The target is a Tsi6 domain-containing protein from Pseudomonas.

Target sequence: MITIRSTQMDALQRERYLKYARRLVPEVQNSCSVMVQAETENTLLEKILLNLQQAEQYGLFEDRHTKVFVECCFLLGADFHLQPDINKVLNSEGLTADMKVFQMLKKIDASFI

Starting minibinder sequence: MSRELLEQLERFFERAYELVVEVVEDFYREVEENGGSGEDLEELRELEEEQAEYYRRFLERVRRRLAA

Structure prediction before any mutation:
């Protein structure tokens, strides 16, 4: 019955993910308003879900890490994490999630301002 | 870059700095409760101080742009 248990666990994870993504919508509307002001709630939810899936692929699971990642996507561009030095940090096997977040933020170049 | 975006980036990095502080405080609390390695603590503190200083400098630059 592994398939039945695996399916139940997938559904529970999906429900938790969706619940979290719905909570993030108003937070992103507030913190990233200049970038998302024209988005409907449903469109924003879909983008947030995609960003959360990307964060999970980098090993970012906790709310405090994934919220930062999601906000970077809206403030800096959906592909910010593909910049070579940022992507290298996010793919590092030797960094904790805390350090991945701290180091990726450090790689956001001051010349951006 | 618009003033509005600069203001949102300022608030974003303020929250990032707060996150660094929270993580450091939680980690020291755990070590105090569990008698963690002083060698690991020293290395972590140095690294976290470097990260916090970077965010502080970034915020100062953003704030100067906003004041101009």
């Amino acid at each position: 019955m592994i398939t039945i248990r695996s399916t139940q666990m997938d559904a529970l994870q999906r429900e938790r993910y969706l619940k979290y993504a719905r909570r993030l919508v108003p937070e992103v509307q507030n913190s990233c308003s200049v970038m998302v002001q024209a988005e409907t709630e449903n469109t924003l939810l879909e983008k947030i879900l995609l960003n959360l899936q990307q964060a999970e692929q980098y090993g970012l699971f906790e709310d405090r890490h994934t919220k930062v990642f999601v906000e970077c996507c809206f403030l800096l561009g959906a592909d910010f994490h593909l910049q070579p030095d940022i992507n290298k940090v996010l793919n590092s096997e030797g960094l904790t999630a805390d350090m991945k977040v701290f180091q990726m933020l450090k790689k956001i170049d001051a010349s951006f301002i | 870059m618009s003033r509005e975006l600069l203001e949102q980036l300022e608030r974003f990095f303020e929250r990032a700095y707060e996150l660094v502080v929270e993580v450091v405080e939680d980690f020291y609390r755990e070590v105090e409760e569990n008698g963690g390695s002083g060698e690991d603590l020293e290395e972590l503190r140095e690294l976290e101080e470097e990260q916090a200083e970077y965010y502080r400098r970034f915020l100062e630059r953003v704030r100067r742009r906003l004041a101009a």

Every structure and effect reported here comes from a computed model of the interface, not from measurement.

The first variant, L6A+L9Y+L19I+R65Y, takes the starting design as its template. Binder L9 rests on target L75 and F112, and L19 on target R64, while L6 and R65 make little or no contact. The predicted effect is neutral, so the template stands. In a shifted pose, Y9 adds a hydrogen bond to the target L75 backbone and I19 moves to target V68 and L105. Contacts lost near the binder's N-terminus may offset these gains.

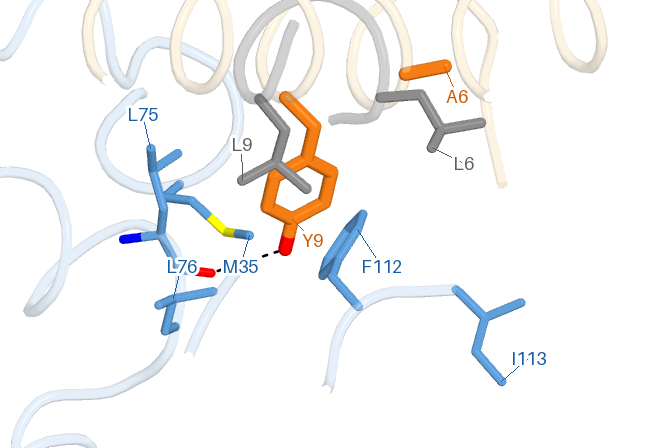
L9Y and L6A, with old side chains in gray, new ones in orange and target residues, including L75 and F112, in blue. Dashes in these pictures mark polar contacts in a single prediction; the description keeps to bonds found in a majority of the models.

In L5R+A16G+L19I+R61A, the replaced binder L5 lies against target V34 and M35, A16 grazes L105, L19 meets R64, and R61 has no steady partner. The predicted effect is strongly negative. No reliable pose emerges, but a charge on a hydrophobic patch and a helix-weakening glycine are both plausible causes.

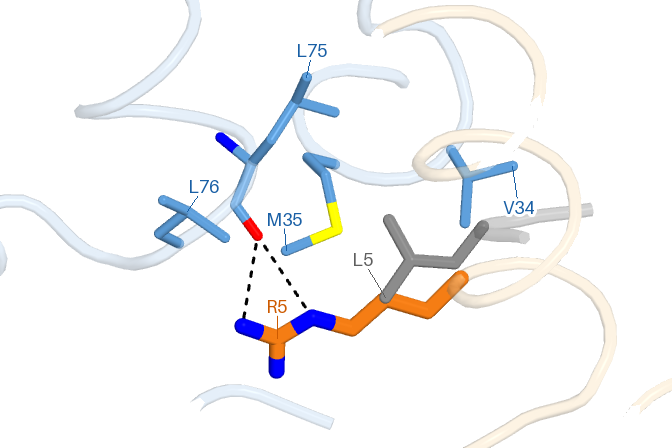
L5R with target V34, M35, L75 and L76.

E50D+Y54F alters two second-helix residues that engage target K106, E50 through a salt bridge and Y54 through packing and a hydrogen bond to its backbone. The predicted effect is strongly positive, and the variant becomes the template. D50 keeps the salt bridge and also lies against target F102 and K106, while F54 settles on target L105. A shorter acid and a ring without its hydroxyl may let the helix seat better, though their contributions cannot be separated.

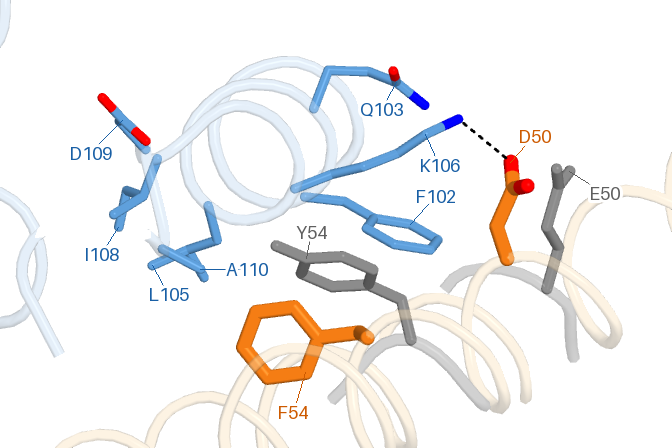
Y54F and E50D near target F102, L105 and K106.

L9Y+V20L+D26H+L47I changes binder L9, which touches target F112; V20 and L47, which share target F102; and D26, which pairs with target R64. Here the predicted effect is neutral, and the mutations are not kept. Y9 again bonds to the target L75 backbone and L20 reaches L105, but H26 loses the salt bridge and I47 loses a contact with target M99. Gains and losses may cancel.

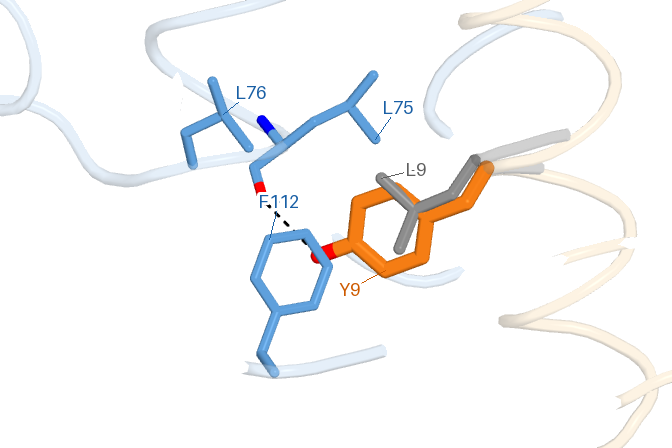
L9Y beside target L75, L76 and F112.

N34H replaces a first-helix residue with no steady target contact. Its predicted effect is negative. The histidine finds no partner either, so the contacts do not explain the result.

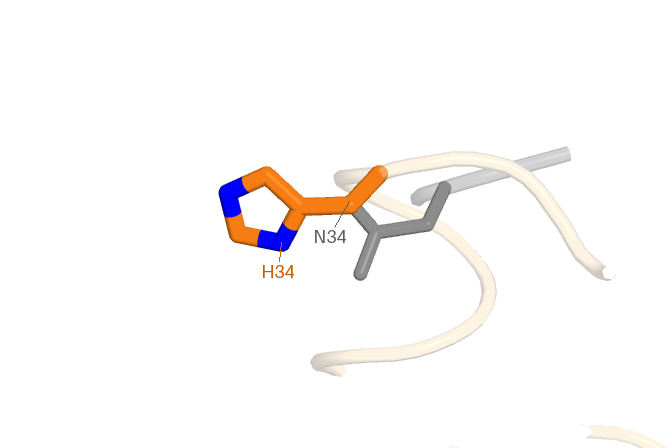
N34H, with no target residue close enough to draw.

In Q8N+F12Y+A16I+R61K, the original binder Q8 hydrogen-bonds to target S33 and V34, and F12 sits among target V68, E71, C72, L75 and L105. Binder A16 touches target L105, and R61 holds target A110 and I113. A strongly negative effect is predicted, and the binder cannot be placed reliably. Asparagine may be too short for the glutamine's bonds, or the larger residues at 12 and 16 may fit poorly.

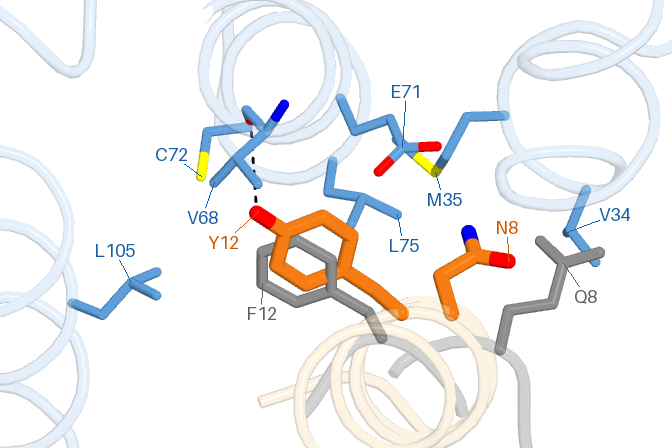
Q8N and F12Y with target V34, V68, E71, C72 and L75.

E14K reverses the charge of a first-helix residue that has no lasting contact with the target. The predicted effect is positive, and K14 joins the template. It makes no steady contact either, so any explanation, such as a better charge balance on the binder, is conjecture.

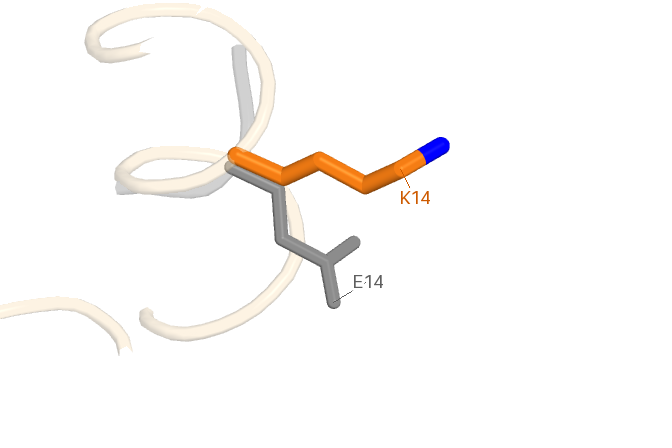
E14K, with no target residue within drawing range.

V20Y+R61I replaces binder V20, which lies on target F102, and R61, which hydrogen-bonds to the target I113 backbone. The pair has a strongly negative predicted effect. Both new residues keep their partners, but I61 cannot make the hydrogen bond, and binder M1 and L9 leave target F112. The lost bond, the tyrosine's bulk or both may be responsible.

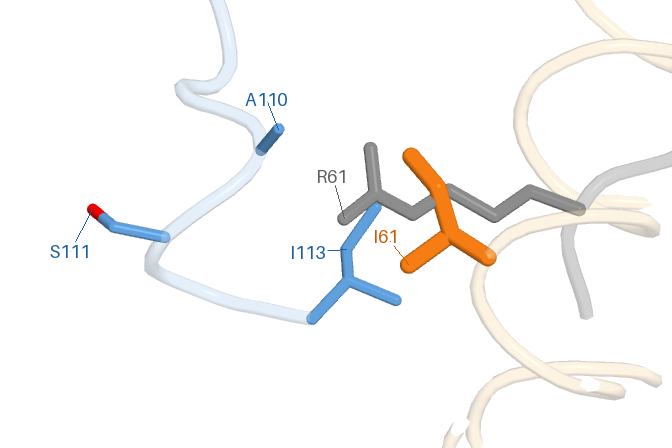
R61I near target A110, S111 and I113.

E4L changes a residue early in the first helix that only brushes target V34. The effect is predicted to be negative. L4 does settle against V34, but contacts shift elsewhere, with binder M1 leaving target F112 and V23 leaving target M99. The added hydrophobic contact apparently does not compensate.

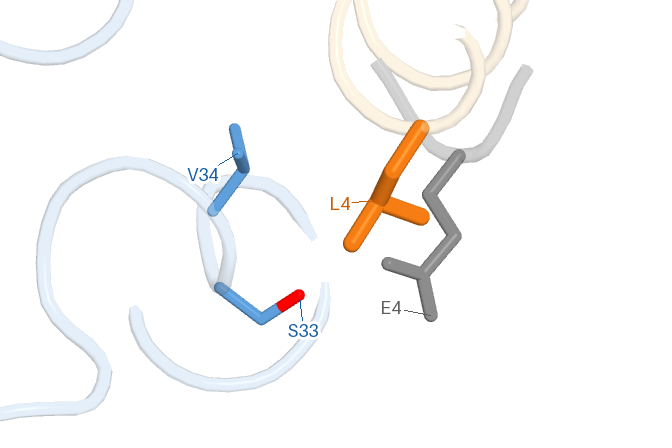
E4L beside target S33 and V34.

V20M+V23I+L47M+R57H changes three binder residues that together cover target D98, M99 and F102, along with R57, which bonds to the target K106 backbone. With a positive predicted effect, this variant becomes the template. M20 extends to target L105, I23 trades M99 for V101 and F102, and M47 retains M99 and F102. H57 hydrogen-bonds to target D109 and touches I113. Fuller packing around F102 plausibly helps, although no mutation can be credited alone.

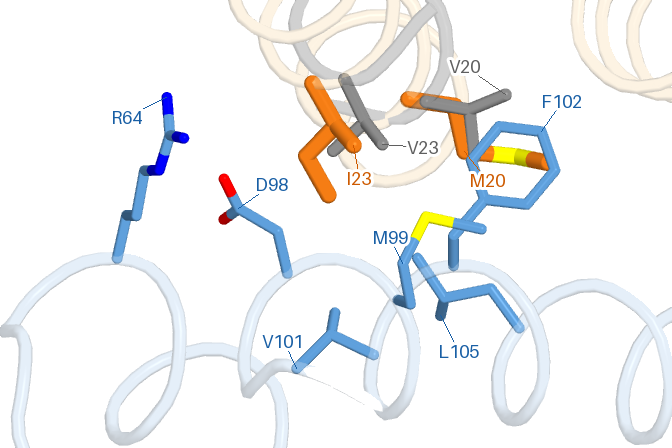
V23I and V20M with target D98, V101, F102 and L105.

E4A+L5V+I23V+E43I affects binder E4 on target V34, L5 on M35, I23 on D98, V101 and F102, and E43 at the edge of M99. The predicted effect is negative. V23 no longer reaches target V101, V5 switches to V34, and A4 and I43 make little or no contact. The shorter side chains probably leave the interface more loosely filled.

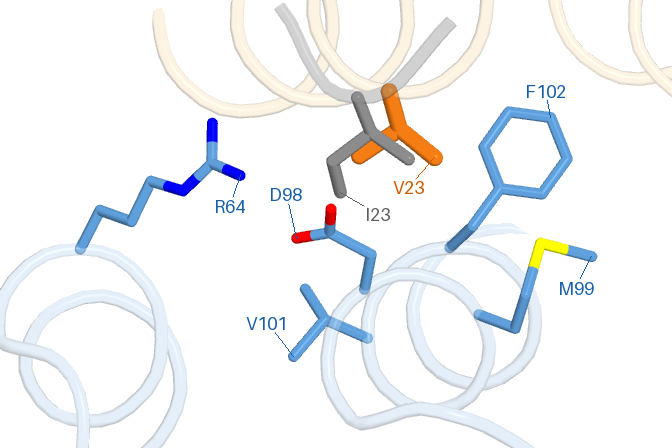
I23V near target D98, V101 and F102.

F13V removes a first-helix ring that spans target I108, D109 and F112. This single mutation has a strongly negative predicted effect. V13 makes no steady contact, and binder F54 and H57 also lose their packing against target D109. The ring seems both to reach the target's C-terminal helix and to support its neighbours there.

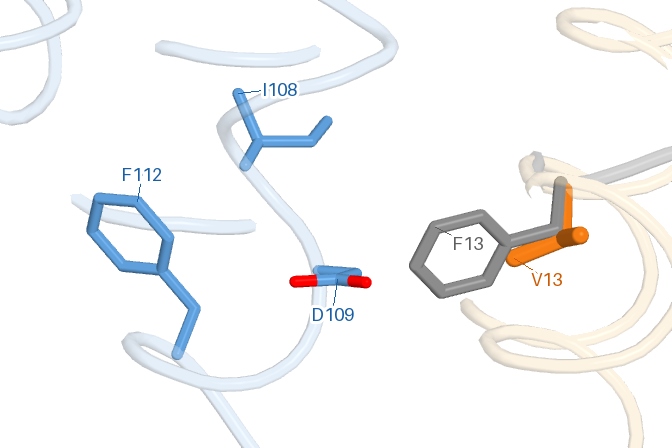
F13V facing target I108, D109 and F112.

F12W enlarges the binder ring lodged among target V68, E71, C72 and L75. The predicted effect is neutral, and the template keeps F12. W12 preserves those contacts, adds target L105 and I108, and hydrogen-bonds to E71. The site appears to have room for an indole, but the extra contacts bring no clear benefit.

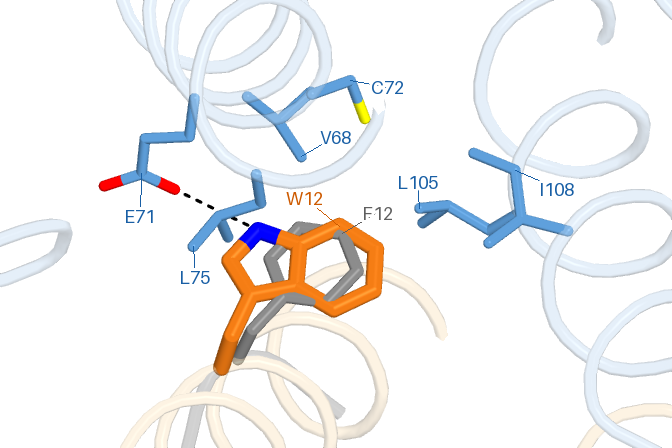
F12W among target V68, E71, C72, L75, L105 and I108.

A16L+D50E lengthens binder A16, which touches target L105, and D50, which meets target F102 and K106. The predicted effect is large and negative. Yet E50 keeps its contacts, including the salt bridge, while L16 gains target V68 and binder F12 loses it. Leucine may crowd the neighbouring ring, though the longer acid could also be at fault.

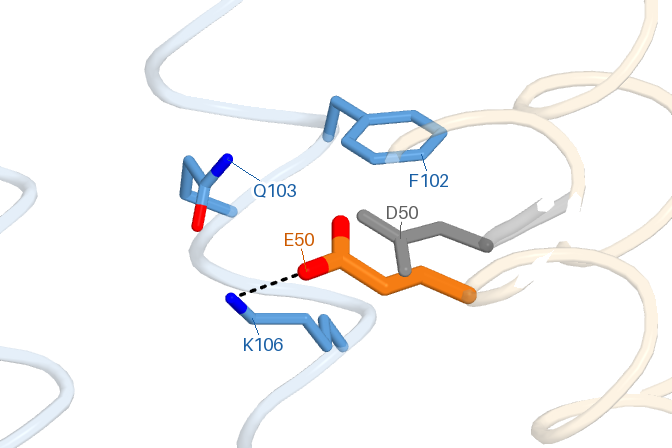
D50E near target F102, Q103 and K106.

F12Y+D26Y alters the binder ring on target V68, E71, C72 and L75, and the aspartate that pairs with target R64 close to the like-charged D98. For this pair, the predicted effect is strongly negative. Y12 bonds to the target V68 backbone, while Y26 forfeits the salt bridge and only skims D98. The cost may come from burying a hydroxyl, losing the ion pair, or both.

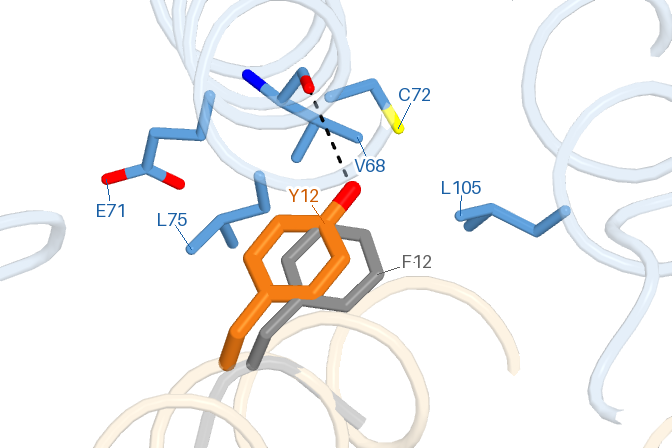
F12Y among target V68, E71, C72 and L75.

M47I puts a branched side chain where the binder's methionine spans target M99 and F102. A negative effect is predicted. I47 holds only F102, and binder I23 slips off target V101. Leucine and methionine both reach M99 from this position, which suggests that isoleucine's shape suits it less well.

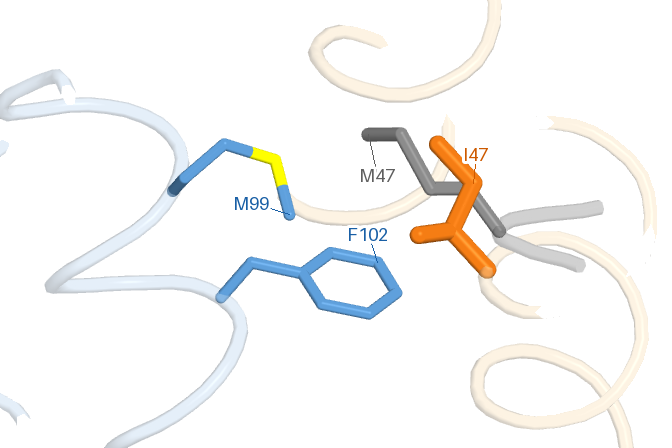
M47I beside target M99 and F102.

R11G+V24T changes binder R11, which has no steady partner, and V24, which touches target F102. The predicted effect is negligible, and the template is unchanged. T24 draws back from F102 and G11 makes no steady contact, suggesting that both positions are peripheral.

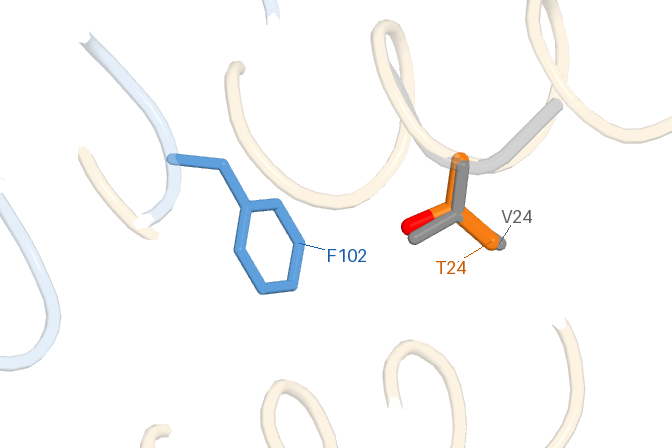
V24T next to target F102.

E4R+L5R+D50E+F54W involves both binder helices: E4 and L5 lie on target V34 and M35, D50 on F102 and K106, and F54 on L105 and D109. Together the mutations have a strongly negative predicted effect. R4 scarcely reaches the target, R5 stays on M35, and E50 keeps its salt bridge but loses F102. W54 bonds to the target L105 backbone but leaves D109. Charge on a nonpolar patch and added bulk on the second helix may both contribute.

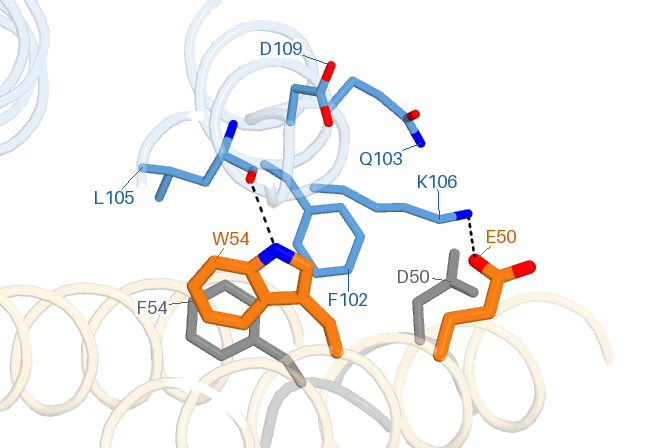
F54W and D50E with target F102, L105, K106 and D109.

F13I+R15K replaces the binder ring on target I108, D109 and F112 and the arginine paired with target E71. The predicted effect is strongly negative. K15 preserves the salt bridge, whereas I13 loses steady contact with the target. The resemblance to F13V points to the missing ring as the likelier cause.

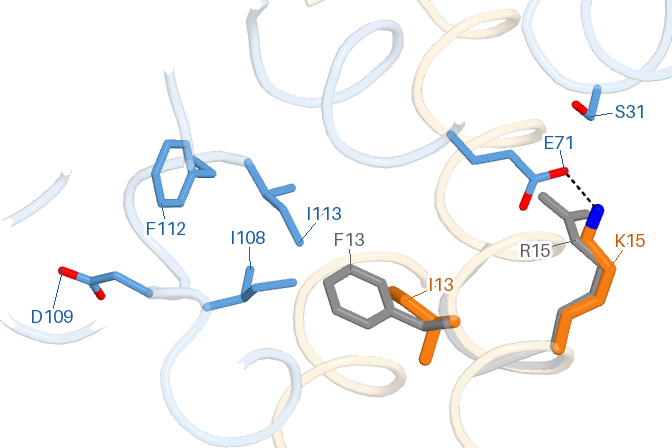
F13I and R15K with target E71, I108, D109 and F112.

The best design carries E14K+V20M+V23I+L47M+E50D+Y54F+R57H. Relative to the start, the predicted effect is strongly positive, and the interface is modelled with confidence.

Final sequence: MSRELLEQLERFFKRAYELMVEIVEDFYREVEENGGSGEDLEELREMEEDQAEFYRHFLERVRRRLAA

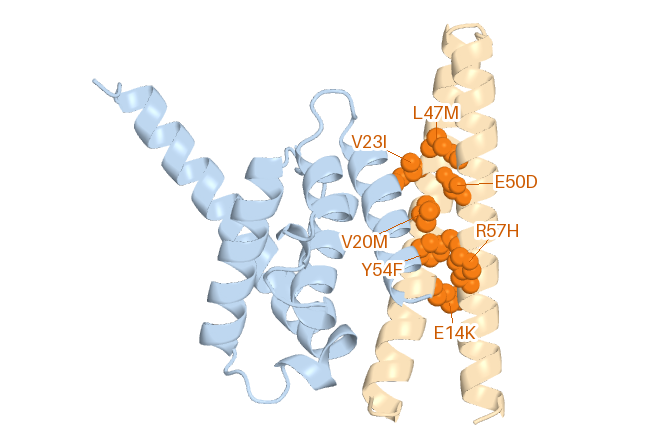
The final complex, with the target in pale blue, the binder in pale orange and the side chains that differ from the start as orange spheres.

The predictions favor a binder whose first helix lays two aromatic rings on the target's helices. Position 13 needs phenylalanine rather than valine or isoleucine to reach target I108, D109 and F112, while position 12 accepts phenylalanine or tryptophan against target V68, C72 and L75. Around target F102, the favored set is aliphatic: binder M20, I23 and M47. On the second helix, the short acid D50 pairs with target K106, F54 covers L105, and H57 bonds to D109. Polar contacts border this core, from binder Q8 to target S33 and V34, R15 to target E71, E22 and D26 to target R64, and R61 to target D109. Away from the interface, lysine is favored over glutamate at binder position 14.

Single mutations argue against losing the ring at binder position 13, and against isoleucine at 47, leucine at 4 and histidine at 34. With less certainty, since they appear only in combinations, the predictions also disfavor arginine at 5, replacing the small alanine at 16, tyrosine at 12, 20 or 26, and larger side chains at 50 and 54.